The target is an AcrR family transcriptional regulator from Amycolatopsis. The site is a mostly helical surface, where nonpolar and aromatic side chains lie alongside charged residues and arginine-rich loops.

Target sequence: MPPETRKRAPAMAPDDRRRMIVRTVLPLVVEHGREVTTAQIARAAGIGEGTIFRVFRDKDELFDACVEAALDPAEALEMIGEIPGELALEKRLLEAVEALTAHLQRMGAAMAAVWKGRPRPEEARNRKSVTGDSRRESYDAMHSAVRELFVPDAARLRLPVDKAAALFLTMLFAQSRPMPGSPGAAEMIDVFLHGAVRE

The binder was a nanobody of 117 residues, with this starting sequence: QWQLVESGGGLVQAGGSLRLSCTASGFLSDDYIVGWYRQTAGNEREWVAFIFLDIVTGYADSVKGRFTISRDNAKNTVYLQMNSLKPEDTAVYYCAAAHPYSIRYSWGQGTPVTVSS

Predicted complex (target, then binder):
Amino acid sequence: MPPETRKRAPAMAPDDRRRMIVRTVLPLVVEHGREVTTAQIARAAGIGEGTIFRVFRDKDELFDACVEAALDPAEALEMIGEIPGELALEKRLLEAVEALTAHLQRMGAAMAAVWKGRPRPEEARNRKSVTGDSRRESYDAMHSAVRELFVPDAARLRLPVDKAAALFLTMLFAQSRPMPGSPGAAEMIDVFLHGAVRE
Amino acid sequence: QWQLVESGGGLVQAGGSLRLSCTASGFLSDDYIVGWYRQTAGNEREWVAFIFLDIVTGYADSVKGRFTISRDNAKNTVYLQMNSLKPEDTAVYYCAAAHPYSIRYSWGQGTPVTVSS
């Protein structure tokens, strides 16, 4: 019996199908913004437009789900949590910078796509807002993940682990908008560690 | 929910500077994108700049290097610093706010900017 291939499994739960469509479509939404067409989406996902509209009420709901997925740090946080504690602190931080920078870049591209989308002068329809806590929850999750990277070296730090992690994130966020002559990640980490680690 | 009020527009000579302000009258959540559009006579509104989470910004190519967006959370205000102004920057400038994954936008009434030769 051959192993199961795509689409021979039982019908997906609605949430799983929704997530599959969002994951497939997200790059198109980031590239094209609200100008992406349902035909382009259907072609890229290998599904019919009717299948999309069984899961999403309209293209606007799909667009919003894609933006929400772009804002979600979960993939970056999982990667950071898997960094071996046995690596030197400099290497652990460099790997975390790579994961977080990719997330920040994806987030920035999604926000540019939202902003370029030619909003109507008046609100076109009413939608439920997300909770007011989502940004704080995302920051707290990132801080917690980065904090754990410092824990093995806590005795060697000039700062408490919580403050070292907060300072590191502050520097990383500033670097997400580099100016000409800005240092690369390795240079930033080297300077940071020479200040943050006892002689 | 919140109401947006623009200020700081006016008449300025080419090469000059203006700072536009956009103040929200109610609480504006951190996770809203806030920024500026502008509109010239006979044309559609075009985006100018946005700020999100105080650290993610974007600018239209026509204003990069000349305009800077910033936010003062204590005053619940977003600023657009406009330097090296050109006659082409003449427009009505609108502040706007939206949730990142919503088509619901809140708009200010606009503040006119005129840049004379």

Residues are numbered sequentially along each chain, not by an antibody scheme, and CDR1, CDR2 and CDR3 are the nanobody's variable loops. All structures here were computed, and every verdict on binding came from those models rather than from measurement. Each mutant carried a single edit and was compared with the incumbent, the best design up to that point.

## Mutant 1: Gly35Trp

Gly35Trp, in CDR1, was predicted to be strongly deleterious. The glycine had only grazed the target's Trp115, which was surrounded by binder residues including Ile33, Tyr37, Trp47 and Phe50. The mutant could not be placed reliably on the target, probably because the added rings needed space that Trp115 already occupied. The starting design remained the incumbent.

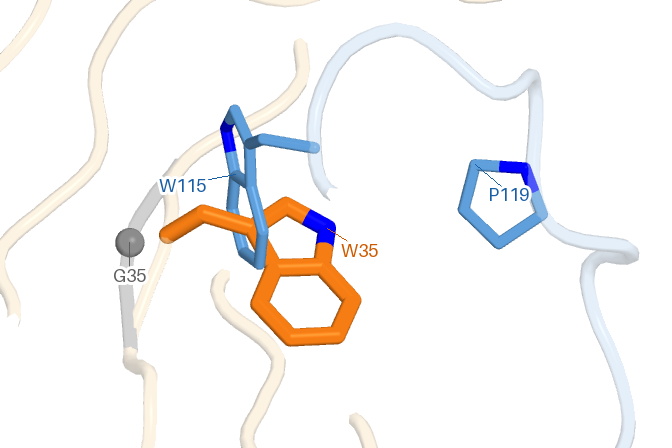
Gly35Trp laid onto the earlier pose, with the old residue in gray, the new one in orange and the target's Trp115 and Pro119 in blue. Only one of the repeated predictions is pictured each time, with dashes for its possible hydrogen bonds; the description keeps to bonds found in a majority of the models.

## Mutant 2: Ile55Val

With Ile55Val in CDR2, the nanobody was predicted to bind more weakly, and the edit was dropped. Isoleucine had rested against the target's Phe173. Valine is similarly branched but a carbon shorter, so it may have fallen short of that ring, although the mutant's model was too uncertain to show this.

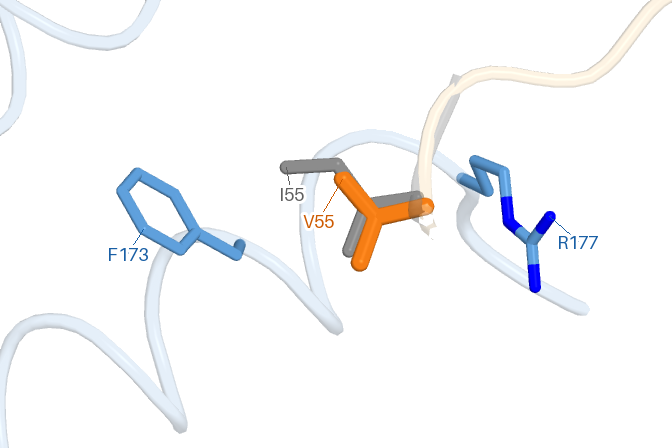
Ile55Val overlaid on the earlier pose, with target residues Phe173 and Arg177.

## Mutant 3: Phe52Ile

The CDR2 edit Phe52Ile was predicted to bind far more weakly and was not kept. Phenylalanine had covered a nonpolar patch formed by the target's Leu71, Met107 and Met111, and no dependable complex emerged without it. Flexible methionines fit well against aromatic faces, which a branched aliphatic side chain may have been unable to imitate.

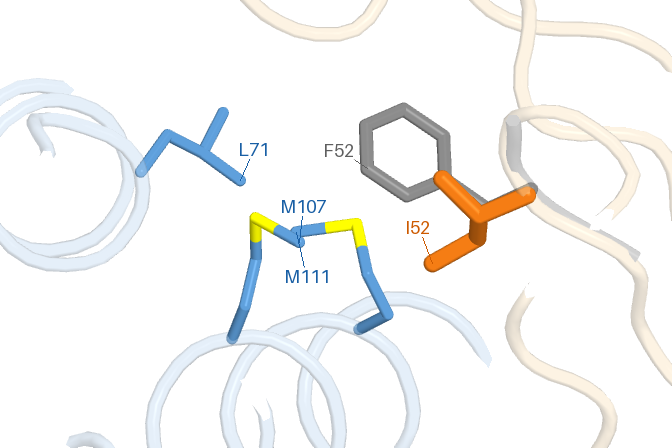
Phe52Ile on the earlier pose, with the target's Leu71, Met107 and Met111.

## Mutant 4: Asp30Tyr

Asp30Tyr, in CDR1, was predicted to be deleterious, so the aspartate stayed. It had lain against the target's Arg135 and formed a salt bridge with it. Tyrosine removed the complementary charge and added bulk, and either could have mattered. The mutant's placement was too doubtful to separate them.

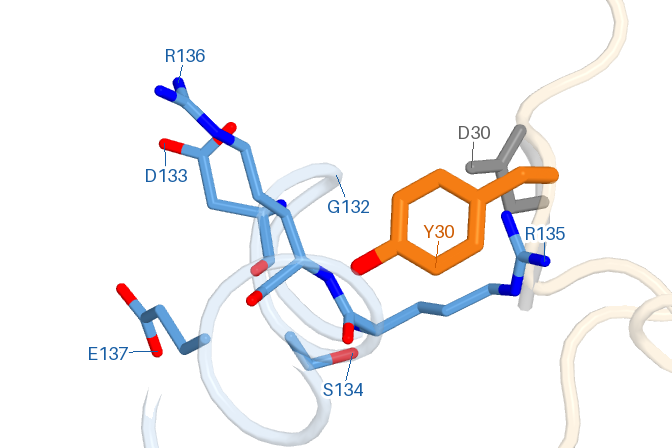
Asp30Tyr on the earlier pose, with the target stretch from Gly132 to Glu137, including Arg135.

## Mutant 5: Phe52Leu

Phe52Leu was predicted to be strongly deleterious and was set aside. The model gave no trustworthy arrangement to replace the ring's contacts with the target's Leu71, Met107 and Met111. Since leucine and isoleucine both fared badly, hydrophobicity alone seemed insufficient here, and the size or flatness of the ring probably counted.

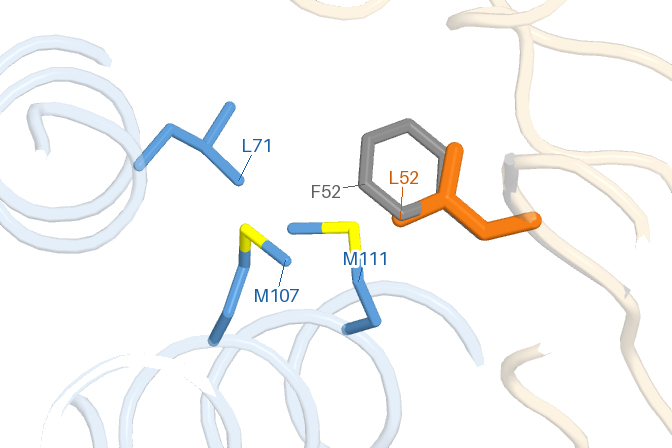
Phe52Leu superimposed on the earlier pose, with target residues Leu71, Met107 and Met111.

## Mutant 6: Leu53Arg

The Leu53Arg mutant was predicted to bind more tightly and became the incumbent. In CDR2, leucine had leaned on the target's Arg135. Arginine preserved that contact and added a hydrogen bond to the target's Ser134. Despite the neighbouring positive charge, a long side chain with a polar tip apparently suited this polar part of the site.

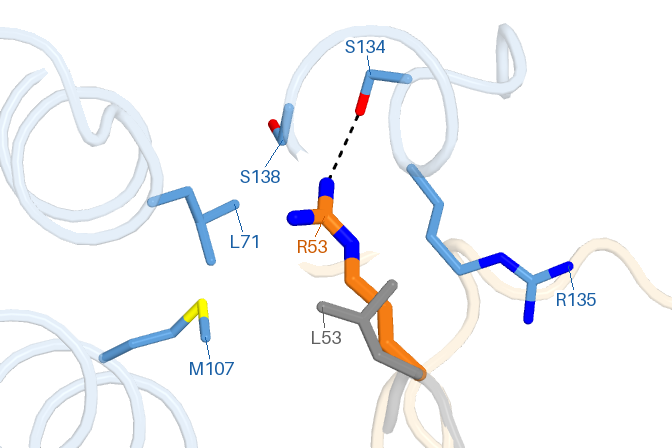
Leu53Arg, with target residues including Ser134, Arg135 and Ser138.

## Mutant 7: Thr57Glu

Thr57Glu, also in CDR2, was predicted to bind much more weakly than the new incumbent. Threonine had sat against the target's Arg177, so glutamate might have seemed a natural salt-bridge partner. Yet the mutant had no well-defined binding position, and the contacts did not explain why. Threonine was retained.

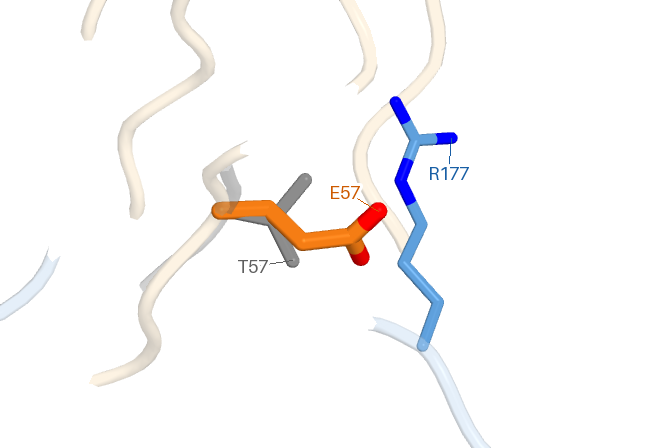
Thr57Glu on the earlier pose, with the target's Arg177.

## Mutant 8: Phe50Val

The prediction for Phe50Val was strongly deleterious, leaving the incumbent in place. This CDR2 phenylalanine had spanned the target's Met111, Ala112 and Trp115, and the valine mutant yielded no convincing complex. Such a small replacement would probably have left a gap within the nonpolar contact surface.

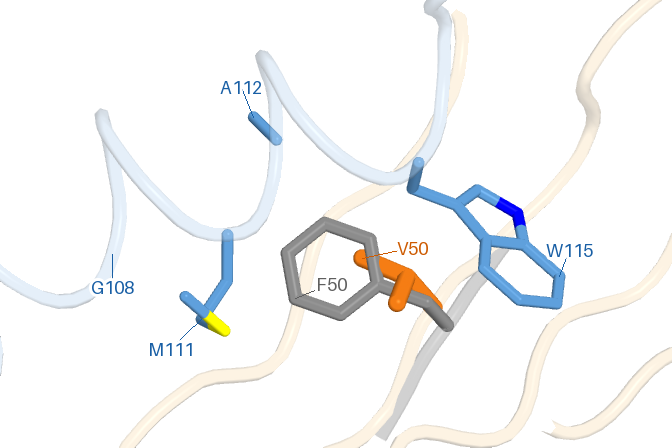
Phe50Val overlaid on the earlier pose, with target residues Gly108, Met111, Ala112 and Trp115.

## Mutant 9: Ala96Trp

Ala96Trp, at the base of CDR3, was predicted to bind far more weakly and was discarded. Alanine's methyl group had fitted against the target's Trp115, whereas the mutant's orientation could not be resolved. As at binder position 35, a large side chain probably crowded the space that received the target's tryptophan.

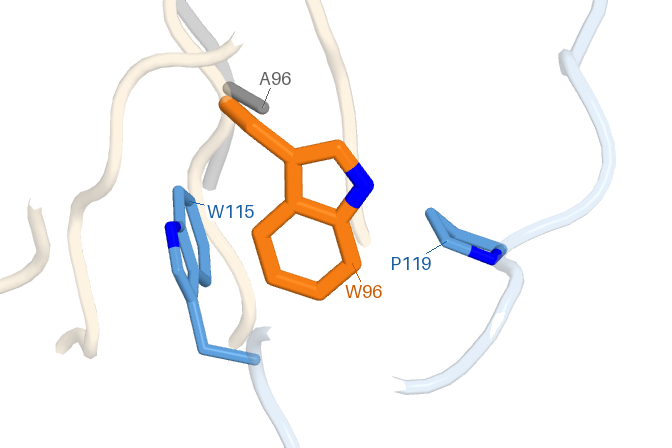
Ala96Trp on the earlier pose, with the target's Trp115 and Pro119.

## Mutant 10: Tyr105Arg

Tyr105Arg, in CDR3, was predicted to be beneficial and was carried forward with Leu53Arg. Tyrosine had lain against the target's Trp115 and Pro119 and hydrogen-bonded to the backbone of Val114. Arginine gave up that packing but bonded to the target backbone at Val114, Trp115 and Gly117.

Carbonyl oxygens are often exposed where a helix ends, which may explain why a versatile hydrogen-bond donor did well here. Elsewhere, the binder's Ile55 and Val56 gained contacts with the target's Leu104 and Gly108, respectively.

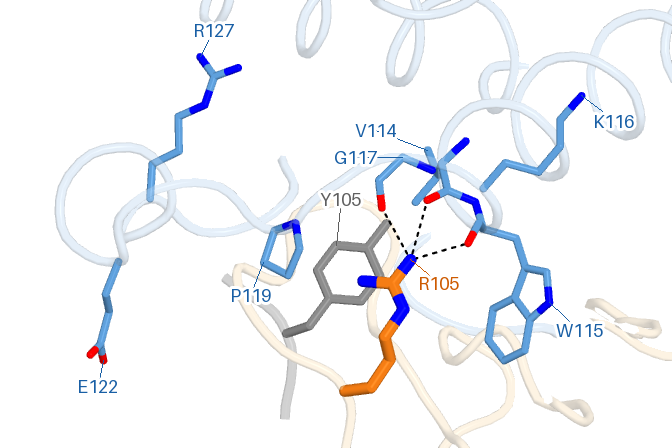
Tyr105Arg, with target residues including Val114, Trp115, Gly117 and Pro119.

## Mutant 11: Arg53Tyr

Arg53Tyr was predicted to bind more weakly, so arginine stayed. In this incumbent, the binder's Arg53 still touched the target's Arg135, though its bond to Ser134 no longer appeared. Tyrosine kept the Arg135 contact and reached the target's Met107, but binder Val56 lost contact with target Gly108. Accommodating the ring may have disturbed the rest of CDR2.

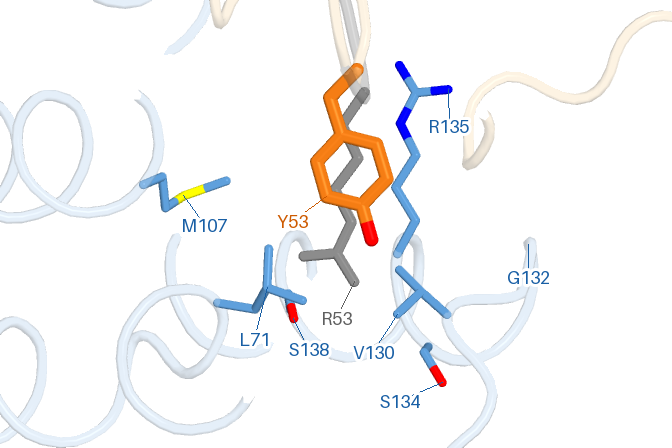
Arg53Tyr, with target residues including Met107, Ser134 and Arg135.

## Mutant 12: Asp30Ala

Asp30Ala was predicted to be strongly deleterious and was rejected. The aspartate had been in contact with the target's Arg135, though without a salt bridge in this incumbent, and the alanine mutant could not be positioned with any certainty. With both a large and a small uncharged replacement faring poorly, negative charge near that arginine looked valuable.

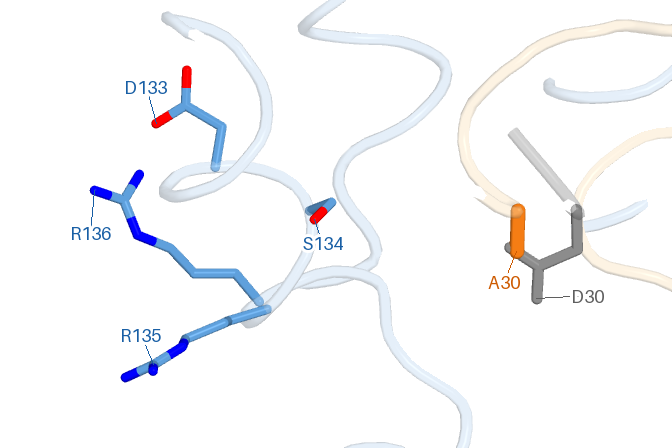
Asp30Ala, with the target's Asp133, Ser134, Arg135 and Arg136.

## Mutant 13: Ile33Val

The nanobody carrying Ile33Val in CDR1 was predicted to bind more weakly, and the incumbent held. Isoleucine had reached the target's Met111, Val114 and Trp115, while valine touched only Trp115. Binder Ile103 also lost contact with target Pro121. A new hydrogen bond from binder Arg53 to target Ser138 apparently did not make up for the reduced packing.

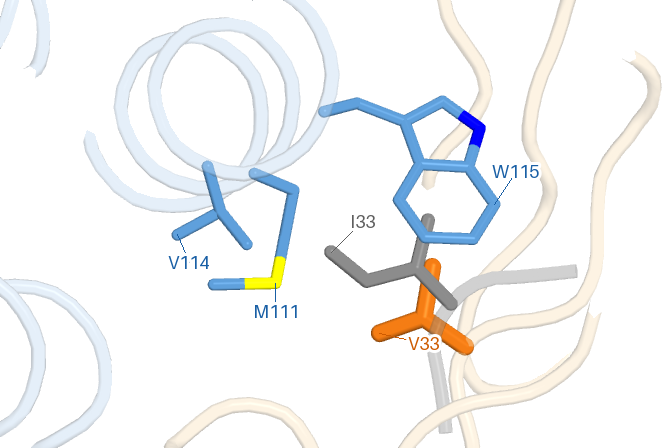
Ile33Val, with the target's Met111, Val114 and Trp115.

## Mutant 14: Arg53Val

Arg53Val was predicted to be deleterious and was not adopted. Valine lost arginine's contact with the target's Arg135 and merely brushed Met107, suggesting that it was too short. In the binder's CDR3, Ile103 also parted from target Glu122, and Arg105 lost its hydrogen bond to the backbone of target Gly117.

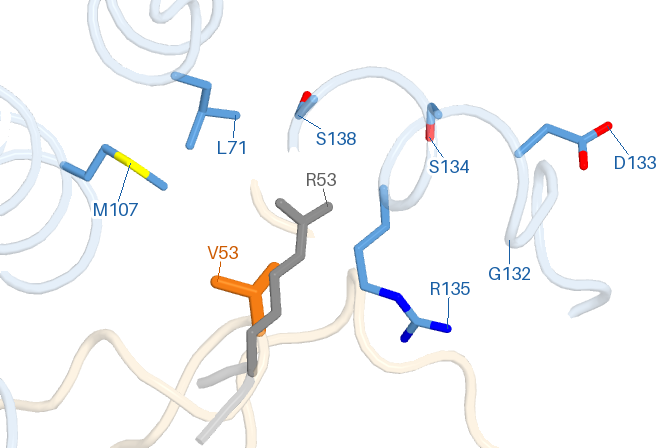
Arg53Val, with target residues including Met107 and Arg135.

## Mutant 15: Arg53Gln

Arg53Gln was predicted to be neutral, so the incumbent kept its arginine. Glutamine also rested against the target's Arg135, and binder Tyr101 picked up a contact with target Val130. Set beside leucine, tyrosine and valine, this suggested that position 53 favored a long, flexible, polar side chain without requiring a positive charge.

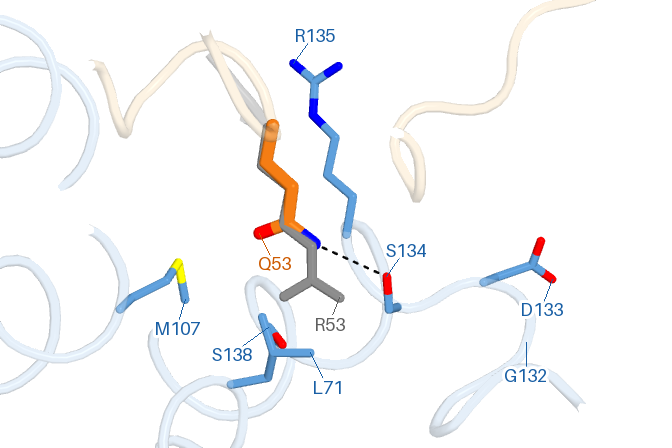
Arg53Gln, with target residues including Ser134, Arg135 and Ser138.

## Mutant 16: Gly35Ala

With Gly35Ala, the nanobody was predicted to bind far more weakly, and glycine was retained. The faint contact with the target's Trp115 gave way to a model with no reliable binding mode. Even a methyl group seemed too much here, whether because it intruded on Trp115 or because the binder's backbone needed glycine's freedom.

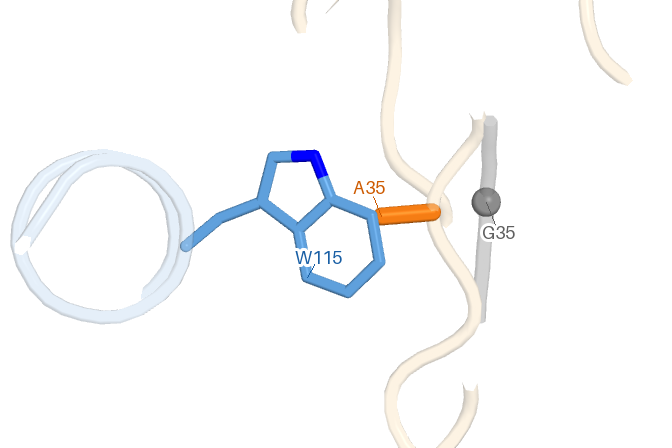
Gly35Ala laid onto the earlier pose, with the target's Trp115.

## Mutant 17: Pro100Ile

Pro100Ile, in CDR3, was predicted to bind more tightly and became the incumbent. Proline had contacted the target's Leu71 and Met111, and isoleucine kept only Met111. However, the backbones of binder Tyr101 and Ser102 gained hydrogen bonds with the target's Arg120.

Removing proline's constraint may have let the loop settle differently. Any such benefit came with losses: binder Ala49 gave up its backbone hydrogen bond to target Trp115, and binder Ile103 left the target's Pro121 and Glu122.

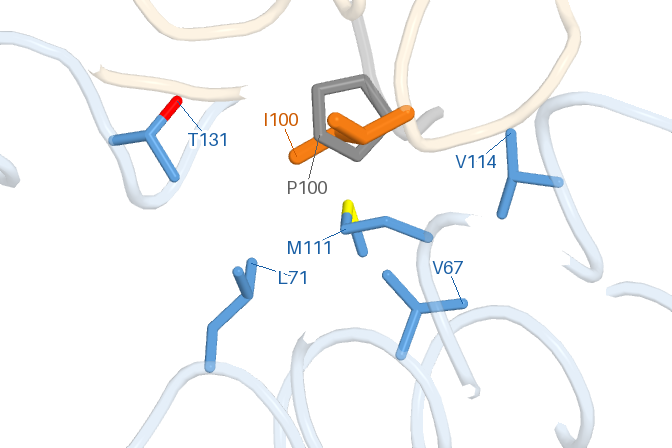
Pro100Ile, with target residues including Val67, Leu71 and Met111.

## Mutant 18: Ile103Gly

Ile103Gly, also in CDR3, was predicted to be beneficial and was kept. Isoleucine had only skimmed the target's Arg120 and Arg125, and glycine made similarly light contact with Val114 and Pro119.

Nearby, binder Ile100 gained packing against target Val67, and binder Tyr101 against target Glu68. Tyr101 lost its backbone hydrogen bond to target Arg120, and binder Arg105 lost its bond to target Val114. Trading a little-used side chain for flexibility plausibly helped the loop fit against the target's helix.

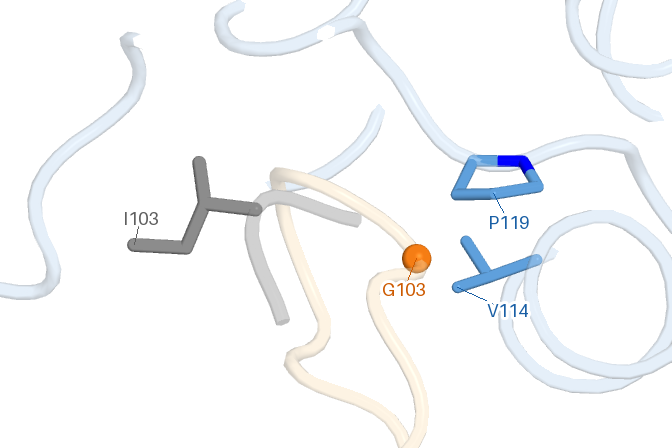
Ile103Gly, with the old binder laid onto the new pose and the target's Val114 and Pro119 shown.

## The resulting design

The best design was mutant 18, which combined Leu53Arg, Pro100Ile, Ile103Gly and Tyr105Arg. It was predicted to bind far more tightly than the start, and its interface was modelled with confidence.

Final sequence: QWQLVESGGGLVQAGGSLRLSCTASGFLSDDYIVGWYRQTAGNEREWVAFIFRDIVTGYADSVKGRFTISRDNAKNTVYLQMNSLKPEDTAVYYCAAAHIYSGRRSWGQGTPVTVSS

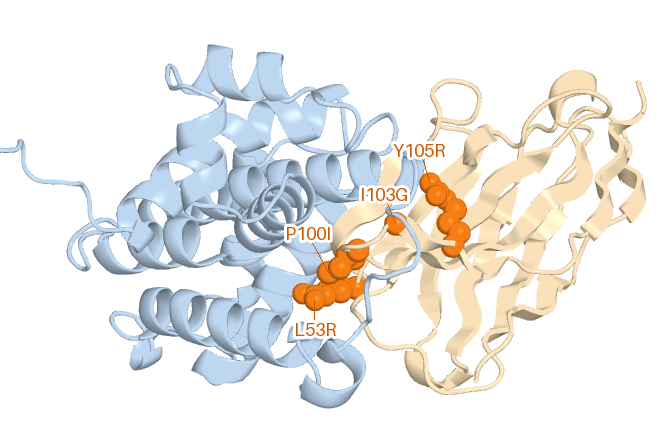
The whole final complex, with the target in pale blue, the binder in pale orange and the side chains that differ from the start as orange spheres.

## What this target wants

The predictions favored a closely fitted nonpolar surface around the target's Met107, Met111 and Trp115. On the binder, that meant aromatic rings at 50 and 52, isoleucine's reach at 33, and room left by Gly35 and Ala96. Framework residues Tyr37 and Trp47 also contacted the target's Trp115, though neither was varied. Isoleucine was preferred to valine at binder position 55.

Around that core, the models favored aspartate at binder position 30 and arginine or glutamine at 53, both beside the target's Arg135. Arginine at binder position 105 suited the target backbone near the end of a helix. Isoleucine at 100 and glycine at 103 were favored in CDR3, perhaps through the shape of the loop as much as through their own contacts.

The predictions argued against shrinking the binder's core hydrophobic side chains, adding bulk at 35 or 96, removing the acid at 30, or placing glutamate at 57 simply because a target arginine lay nearby.